# Mutating a minibinder against a thioesterase domain protein

A methionine, long, flexible and nonpolar, sits beside an isoleucine in a loop of our target, a thioesterase domain-containing protein from Lactobacillaceae. The sequence shown may be just one domain of it.

Target: MTVAKFLHLNAEILTAELVTVTLPITAQTKQPYGVVHGGINALIAEEAASLGANEALKAAGRLDEVAVGVDIQTHHLASVTQGVLEGRATPIKIGGRIQTWQVTIREMITDTETAFSTVTLTSMSRPK

Starting minibinder, 64 residues: QPEFSEKALRLILAAANEFPADSTPEERAEMLEKFLEKLKDDPSFEKAKAKMEKIRDIFDKASQ

Predicted structure:
Amino acid sequence: MTVAKFLHLNAEILTAELVTVTLPITAQTKQPYGVVHGGINALIAEEAASLGANEALKAAGRLDEVAVGVDIQTHHLASVTQGVLEGRATPIKIGGRIQTWQVTIREMITDTETAFSTVTLTSMSRPK
Amino acid sequence: QPEFSEKALRLILAAANEFPADSTPEERAEMLEKFLEKLKDDPSFEKAKAKMEKIRDIFDKASQ
């Protein structure tokens, strides 16, 4: 079981130009005091950016490679306690080896922006 | 700007809060009907219904 399956993180739009993912807020995503753990924002950001980066590799015909995150910066903007988190990832720069993506995370019922992230990824050969 | 009335927004959030409480797909469908009945005269009813159905579907997928 992957972390994405465990947390029910699903892609709604999946292209090299835009990725959207959703993650329902459950007890598994919360701190003991009832707000969503800030690390969930970073997890959403890295997953969405990784999916987009891999779509970019496919579009370039680089089917033997995968994108791996090497840096993430997440700015936590608001706390939420319920609803559904949505990450929206778009490319900043798609280079040969290095890709940089930005991700906005929001609670999609209230349209509350919970975080903004940048993710840097490198390409590598697929693991066996 | 505001996509929903304040009443509709509160009921969509209430539905999302009820869905994770070990509900089954059948229970979520019943909850959806009850929340929508409270909104039947709301001017944003069709938009609220679509949003509640999307949220219910996200939680249904999560329970599989």

The structures here are modeled, so every effect on binding is a prediction rather than a measurement. Each step mutates the template, meaning the best design so far. Mutated residues always belong to the binder, and their contact partners to the target.

## Step 1: Ile12Leu + Lys51Tyr + Ile58Val

Ile12 lies in helix 1, and Lys51 and Ile58 in helix 3. The starting design cannot be reliably placed on the target, so their contacts are unknown. Against it, the variant ranks lower for predicted binding. It has no reliable placement either, leaving no contacts to explain why, and is dropped.

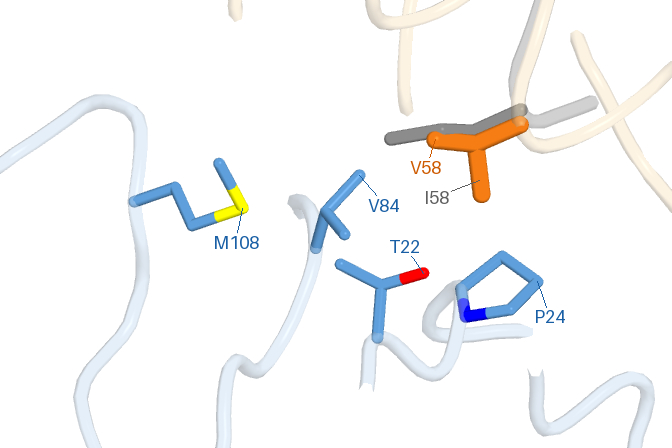
Ile58Val near target Thr22, Pro24, Val84 and Met108, with the old side chain gray, the new one orange and target residues blue. The close-ups each come from a single predicted structure, whose polar contacts are dashed; the description keeps to bonds found in a majority of the models.

## Step 2: Leu13Gln + Pro20Leu + Lys51Met

Leu13 and Pro20, in helix 1, change together with Lys51, all still without known partners. The modeled interface is plausibly far more stable, and this becomes the template. Gln13 rests against target Gln82, Leu20 brushes Ile25 and Thr26, and Met51 just reaches Met108. Removing proline may steady the helix, and methionine may suit a nonpolar neighbor, but no single mutation can be credited.

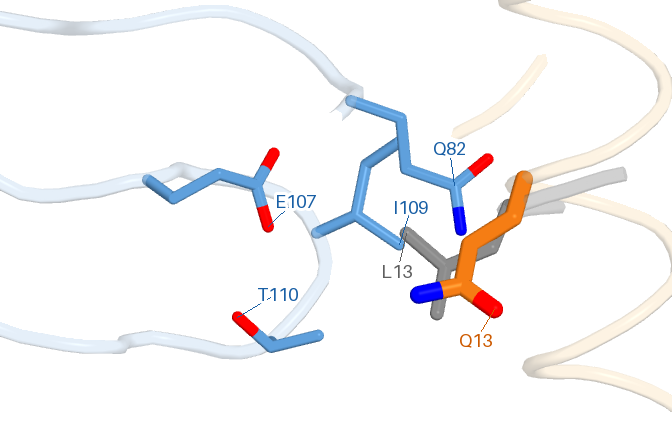
Leu13Gln near target Gln82, Glu107, Ile109 and Thr110.

## Step 3: Lys54Arg + Ile55Leu

In helix 3, Lys54 lies against target Met108, and Ile55 against Val84 and Ile109. The predicted interaction benefits, and both mutations are kept. Those contacts persist, while Arg54 adds salt bridges to target Glu12 and Glu86, despite the positive Arg106 nearby. Binder Met51 and Phe59 also gain packing, though Gln13 leaves Gln82. Arginine's broad charged tip may drive the gain, but Leu55 could contribute.

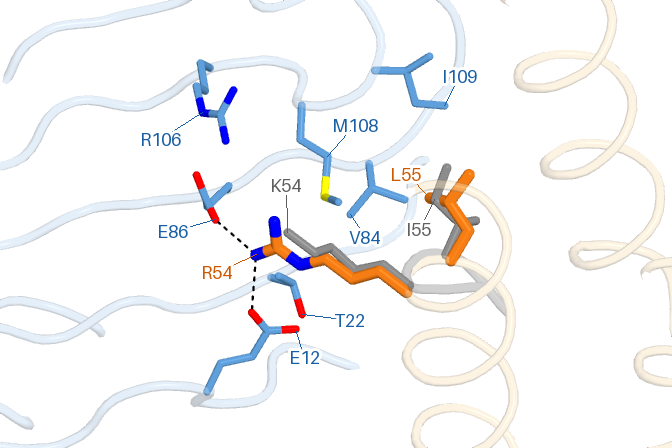
Lys54Arg + Ile55Leu with target Glu12, Val84, Glu86, Arg106, Met108 and Ile109.

## Step 4: Ala16Val

Ala16, in helix 1, only grazes target Ile109. Swap in valine and the design ends up a weaker predicted binder, so alanine stays. Val16 lightly touches Gly83 and Ile109, and binder Met51 gains packing with Ile109. These contacts do not explain the loss.

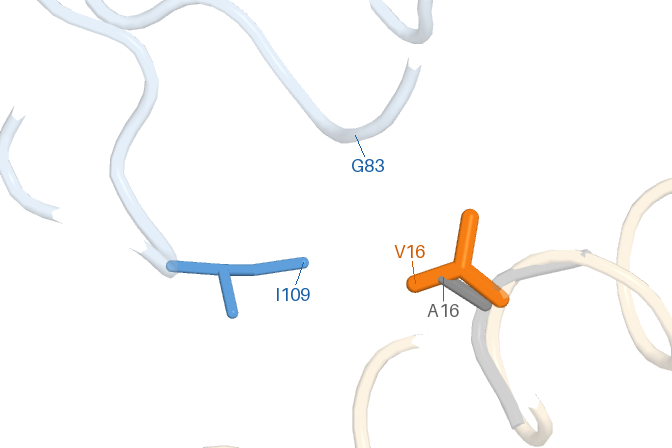
Ala16Val beside target Gly83 and Ile109.

## Step 5: Met51Ile

Met51 rests against target Met108. The model suggests that isoleucine severely hinders recognition, and it is discarded. The binder no longer has a dependable position on the target. Both residues are nonpolar, so shape probably matters: isoleucine is shorter and branches near the backbone.

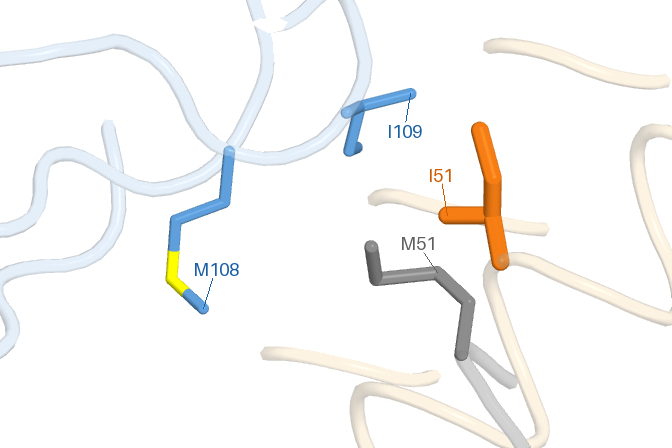
Met51Ile beside target Met108 and Ile109.

## Step 6: Ile12Leu

Ile12 presses against target Ile109. Benchmarked against the template, the leucine variant ranks about equally for predicted binding and is not adopted. Leu12 keeps the contact, and binder Gln13 returns to Gln82. Either isomer seems able to cover this nonpolar spot.

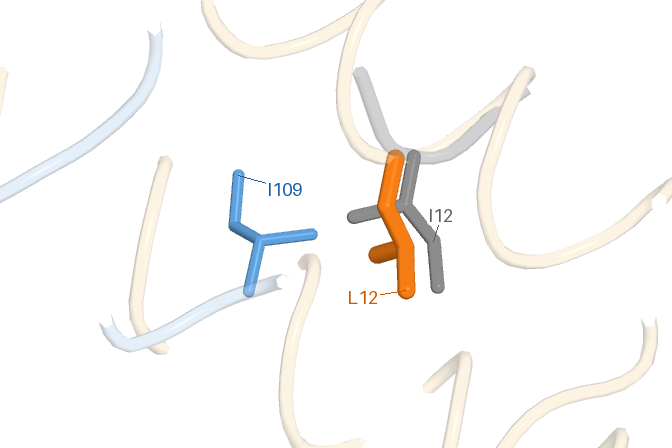
Ile12Leu beside target Ile109.

## Step 7: Phe4Met + Leu9Met

Phe4, in a loop, skims target Ile109, while Leu9, in helix 1, skims Ile109 and Thr110. The computed interaction suffers, and the template stands. Met9 settles against Thr110, but Met4 finds no lasting partner. Losing the aromatic ring may outweigh the new packing, though the effects cannot be separated.

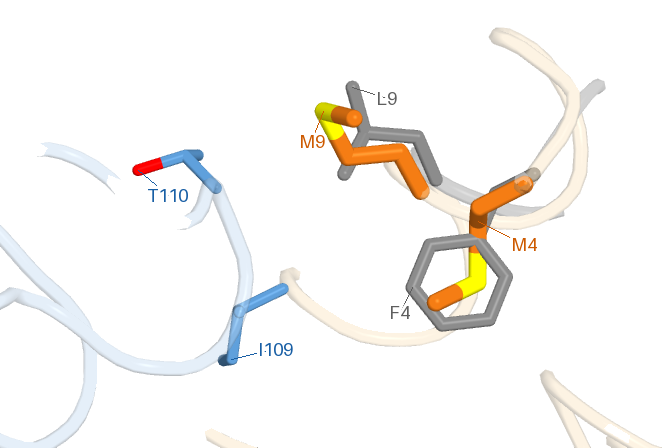
Phe4Met + Leu9Met near target Ile109 and Thr110.

## Step 8: Phe59Ile

Phe59, in helix 3, lies against target Pro24 and Val84. With isoleucine there, the design is expected to bind more strongly, and it becomes the template. Yet Ile59 makes no steady contact, and binder Met51 loses its packing with Met108. The contacts do not explain the gain, although a smaller side chain might let the helix sit more comfortably.

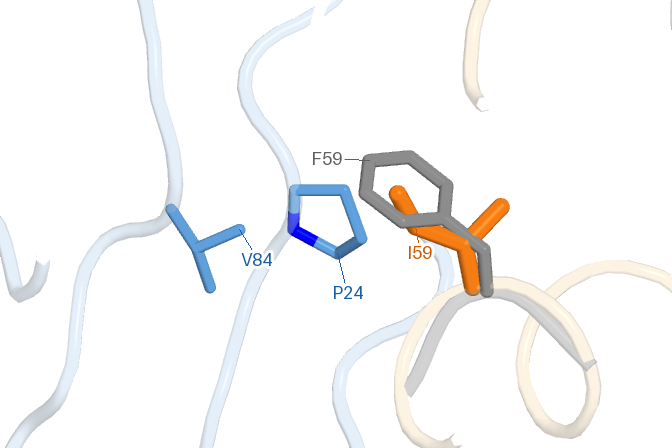
Phe59Ile near target Pro24 and Val84.

## Step 9: Arg54Ile

In the current template's model, Arg54 leans on target Met108 without its earlier salt bridges. The prediction is that isoleucine greatly hinders recognition, so arginine stays. Ile54 scarcely reaches Met108. A short, neutral side chain probably sacrifices both packing and attraction to the nearby target glutamates.

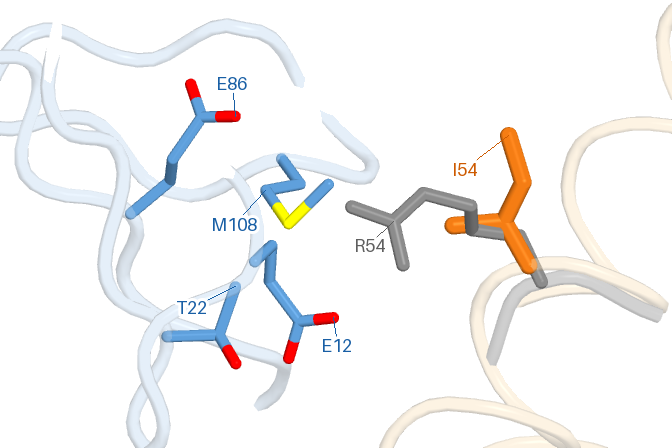
Arg54Ile near target Glu12, Thr22, Glu86 and Met108.

## Step 10: Leu55Ala

Leu55 nestles against target Val84 and Ile109. The alanine variant ranks far below the template for predicted binding and is dropped. No reliable bound arrangement remains. A lone methyl group presumably cannot span these two nonpolar residues, which suggests that Leu55 is an anchor.

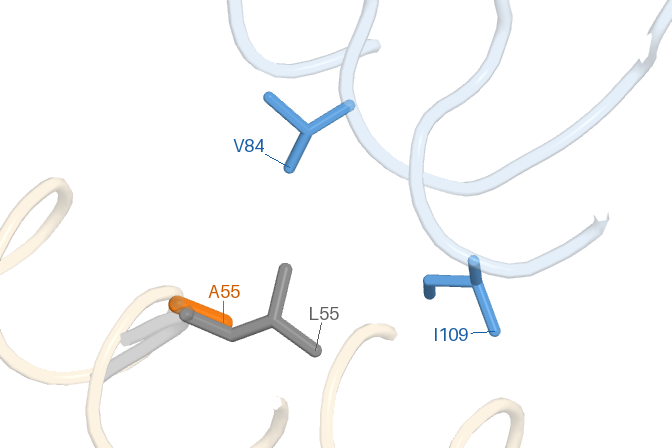
Leu55Ala, overlaid on the earlier design's pose, with target Val84 and Ile109.

## Step 11: Leu9Val

Leu9 now sits against target Ile109. With valine, the modeled interface is plausibly about as stable as before, and the template is unchanged. Val9 only brushes Ile109 and Thr110, so close packing here appears dispensable.

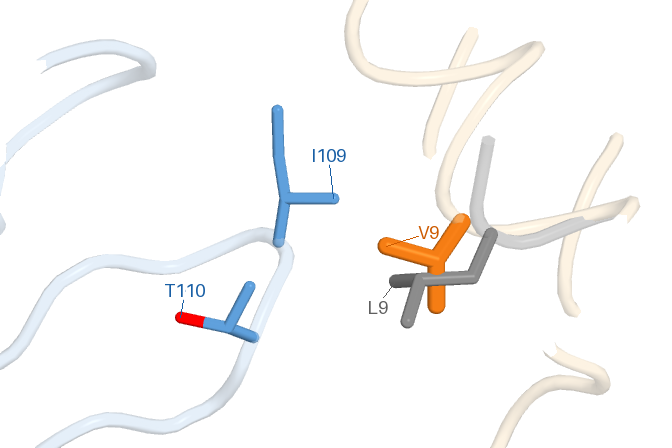
Leu9Val beside target Ile109 and Thr110.

## Step 12: Leu9Val + Leu20Ile + Arg54Met

Leu9 contacts target Ile109, Leu20 grazes Pro24, Ile25 and Gly83, and Arg54 leans on Met108. The predicted interaction suffers badly, and nothing is kept. The binder's placement becomes uncertain. Since Leu9Val alone makes little difference, suspicion falls on the lost charge at 54 or the altered branching at 20.

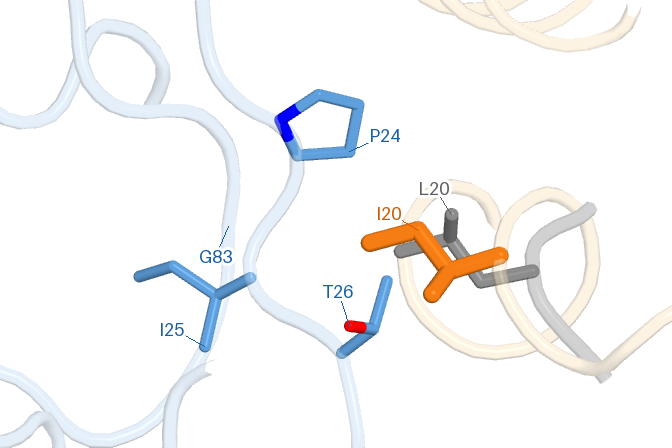
Leu20Ile near target Pro24, Ile25, Thr26 and Gly83.

## Step 13: Arg54Phe + Lys61Glu + Ala62Arg

Arg54 touches target Met108. Further along helix 3, Lys61 lies against Asn10 and hydrogen-bonds to the backbone of Ala11, while Ala62 meets His8 through packing and its own backbone hydrogen bond. Swap all three and predicted binding ends up far weaker, so the template stands. The variant has no trustworthy placement. Removing one charge, reversing another and enlarging a small residue could each be responsible.

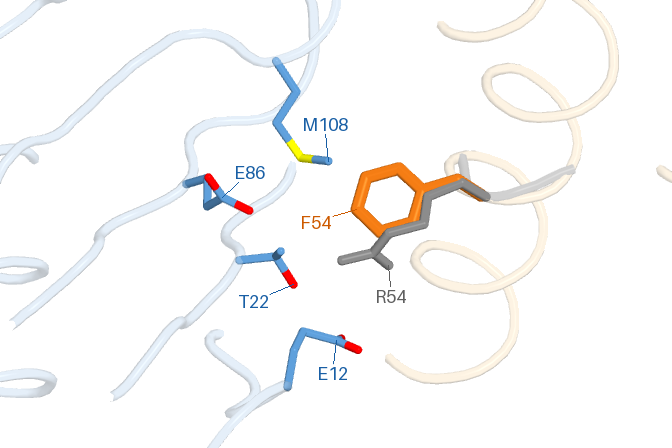
Arg54Phe, overlaid on the earlier design's pose, with target Glu12, Glu86 and Met108.

## Step 14: Leu9His + Ala16Met

Leu9 and Ala16 both touch target Ile109, the alanine only faintly. The model suggests that this pair strongly hinders recognition, and it is rejected. The complex is no longer well defined. Histidine may be too polar beside Ile109, or methionine too long for the space at 16.

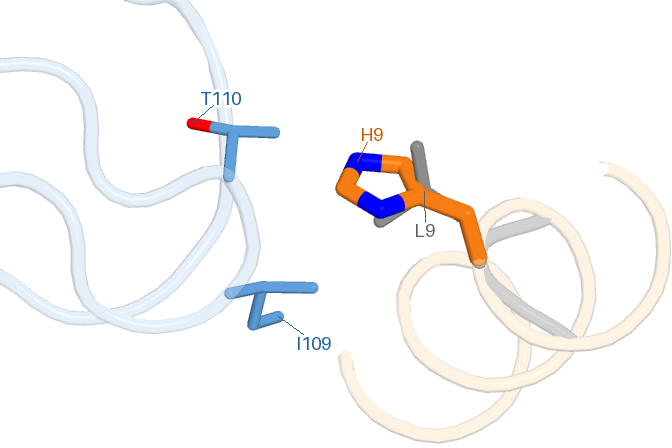
Leu9His, overlaid on the earlier design's pose, with target Ile109 and Thr110.

## Step 15: Ala16Val

Ala16 still just grazes target Ile109. Compared with the template, the valine variant ranks higher for predicted binding and is carried forward. Val16 fits against Gly83 and Ile109, and binder Leu55 gains contact with Met108. Only Phe59Ile distinguishes this background from that of step 4, so it may shift the binder enough for valine to use the room beside glycine.

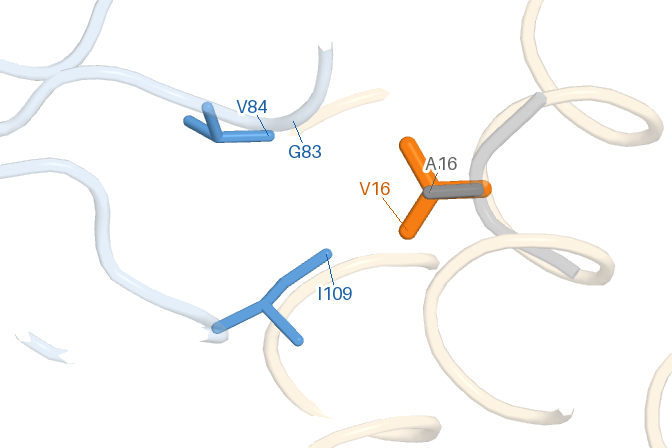
Ala16Val near target Gly83, Val84 and Ile109.

## Step 16: Phe4Met + Ile59Leu + Ala62Val

Phe4 skims target Ile109, Ile59 skims Pro24, and Ala62 holds His8. The modeled interface is plausibly far less stable, and the mutations are dropped. Met4 loses contact, Leu59 meets Pro24, and Val62 touches His8 without the hydrogen bond. Binder Lys61 trades Asn10 for a salt bridge to Glu12. Disturbing this end of helix 3 may be costly, though no mutation is isolated.

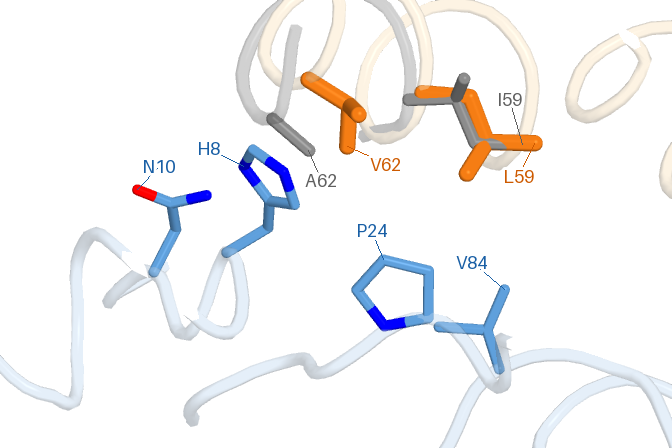
Ile59Leu + Ala62Val near target His8, Asn10, Pro24 and Val84.

## Step 17: Arg54Tyr + Ala62Gln

Arg54 now pairs with target Glu86 and leans on Met108, while Ala62 holds His8. The computed interaction suffers heavily, so both residues stay. Tyr54 keeps Met108 but loses the salt bridge. Gln62 hydrogen-bonds to the His8 backbone and contacts His8 and Pro24. Binder Ile58 leaves Met108, and Lys61 again trades Asn10 for Glu12. The new contacts apparently cannot replace those lost.

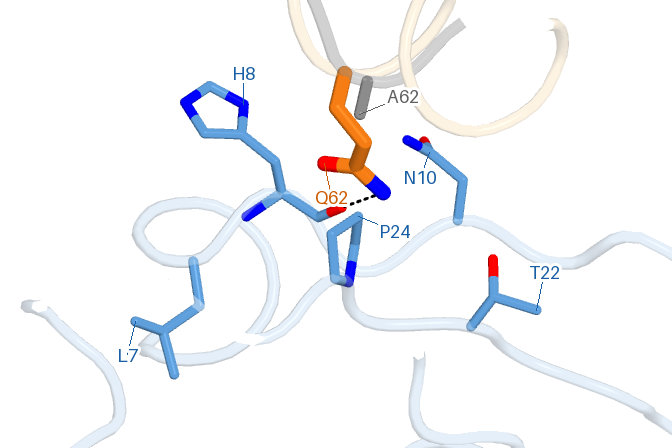
Ala62Gln near target His8, Asn10 and Pro24.

## Step 18: Leu9Asn + Leu20Val

Leu9 brushes target Ile109 and Thr110, and Leu20 brushes Pro24 and Ile25. With both replaced, the design ends up a much weaker predicted binder and is discarded. Asn9 grazes Ile109 and Val20 settles on Thr26. Binder Gln13 gains a hydrogen bond to Gln82 and Ile59 meets Pro24, but Val16 leaves Ile109. Both new residues favor helices less than leucine does, which may unsettle helix 1.

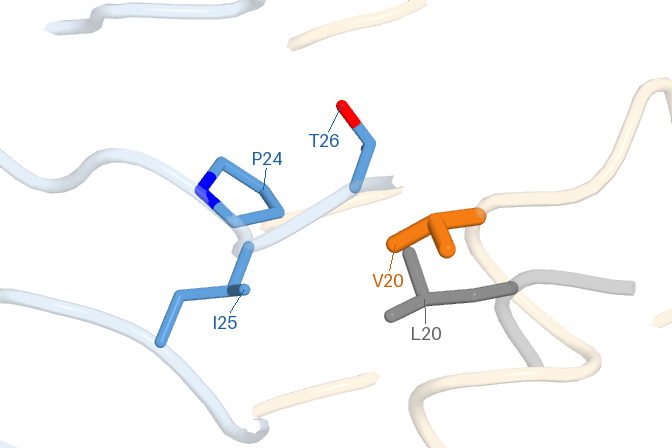
Leu20Val near target Pro24, Ile25 and Thr26.

## Step 19: Leu9Val + Ile12Leu

Leu9 lightly touches target Ile109 and Thr110, and Ile12 presses on Ile109. The model suggests that the pair enhances recognition, and it becomes the template. Both positions keep their contacts. Elsewhere, binder Met51 regains Met108 and Ile58 gains Val84, while Val16 leaves Ile109. Each mutation is about neutral alone on an earlier template, so the gain may reflect a subtle reseating of the helices in this combination.

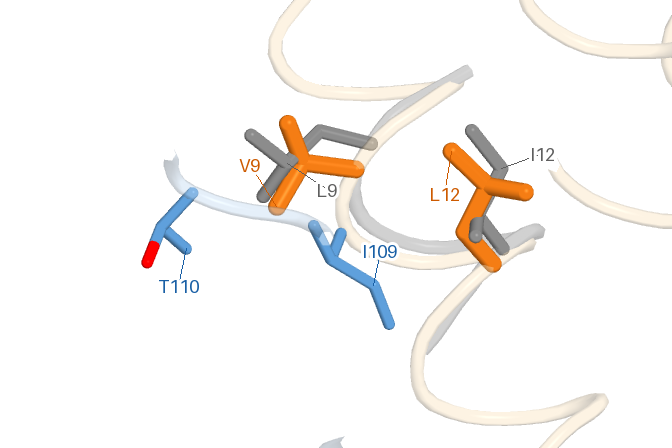
Leu9Val + Ile12Leu beside target Ile109 and Thr110.

## The resulting design

The best design comes from step 19 and carries Leu9Val + Ile12Leu + Leu13Gln + Ala16Val + Pro20Leu + Lys51Met + Lys54Arg + Ile55Leu + Phe59Ile. It ranks far above the start for predicted binding, with a confidently modeled interface.

Final sequence: QPEFSEKAVRLLQAAVNEFLADSTPEERAEMLEKFLEKLKDDPSFEKAKAMMERLRDIIDKASQ

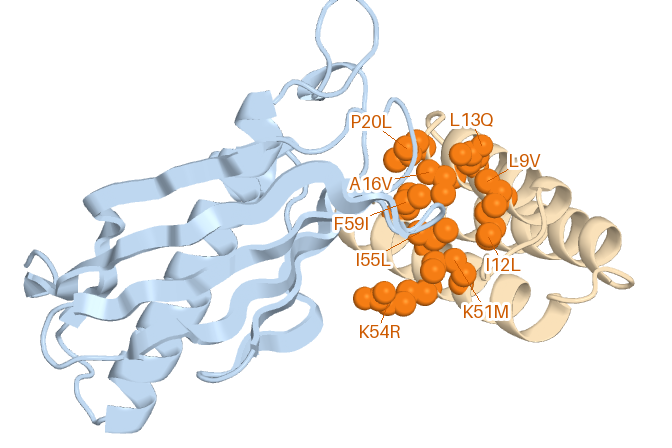
The final complex, with the target pale blue, the binder pale orange and side chains that differ from the start as orange spheres.

## What this target wants

The predictions favor a binder that covers target Val84, Met108 and Ile109 with well-fitted nonpolar side chains. Helix 3 supplies a flexible methionine at 51, leucine at 55 and isoleucine at 58. Polar contacts border them: Arg54 pairs with target Glu86, Lys61 hydrogen-bonds to the Ala11 backbone, and the backbone of the small Ala62 bonds to His8.

On helix 1, the models favor leucine at 12 against target Ile109, valine at 16 against Gly83, and leucine at 20 against Pro24. The binder's amides Gln13 and Asn17 meet Gln82. Position 9 accepts leucine or valine, and Val16 helps only once isoleucine replaces phenylalanine at 59.

The clearest predicted penalties come from isoleucine at 51 or 54 and alanine at 55. Other neutral residues at 54, polar ones at 9, early-branching ones at 20 and larger ones at 62 also look worth avoiding, though that evidence comes only from combined mutations.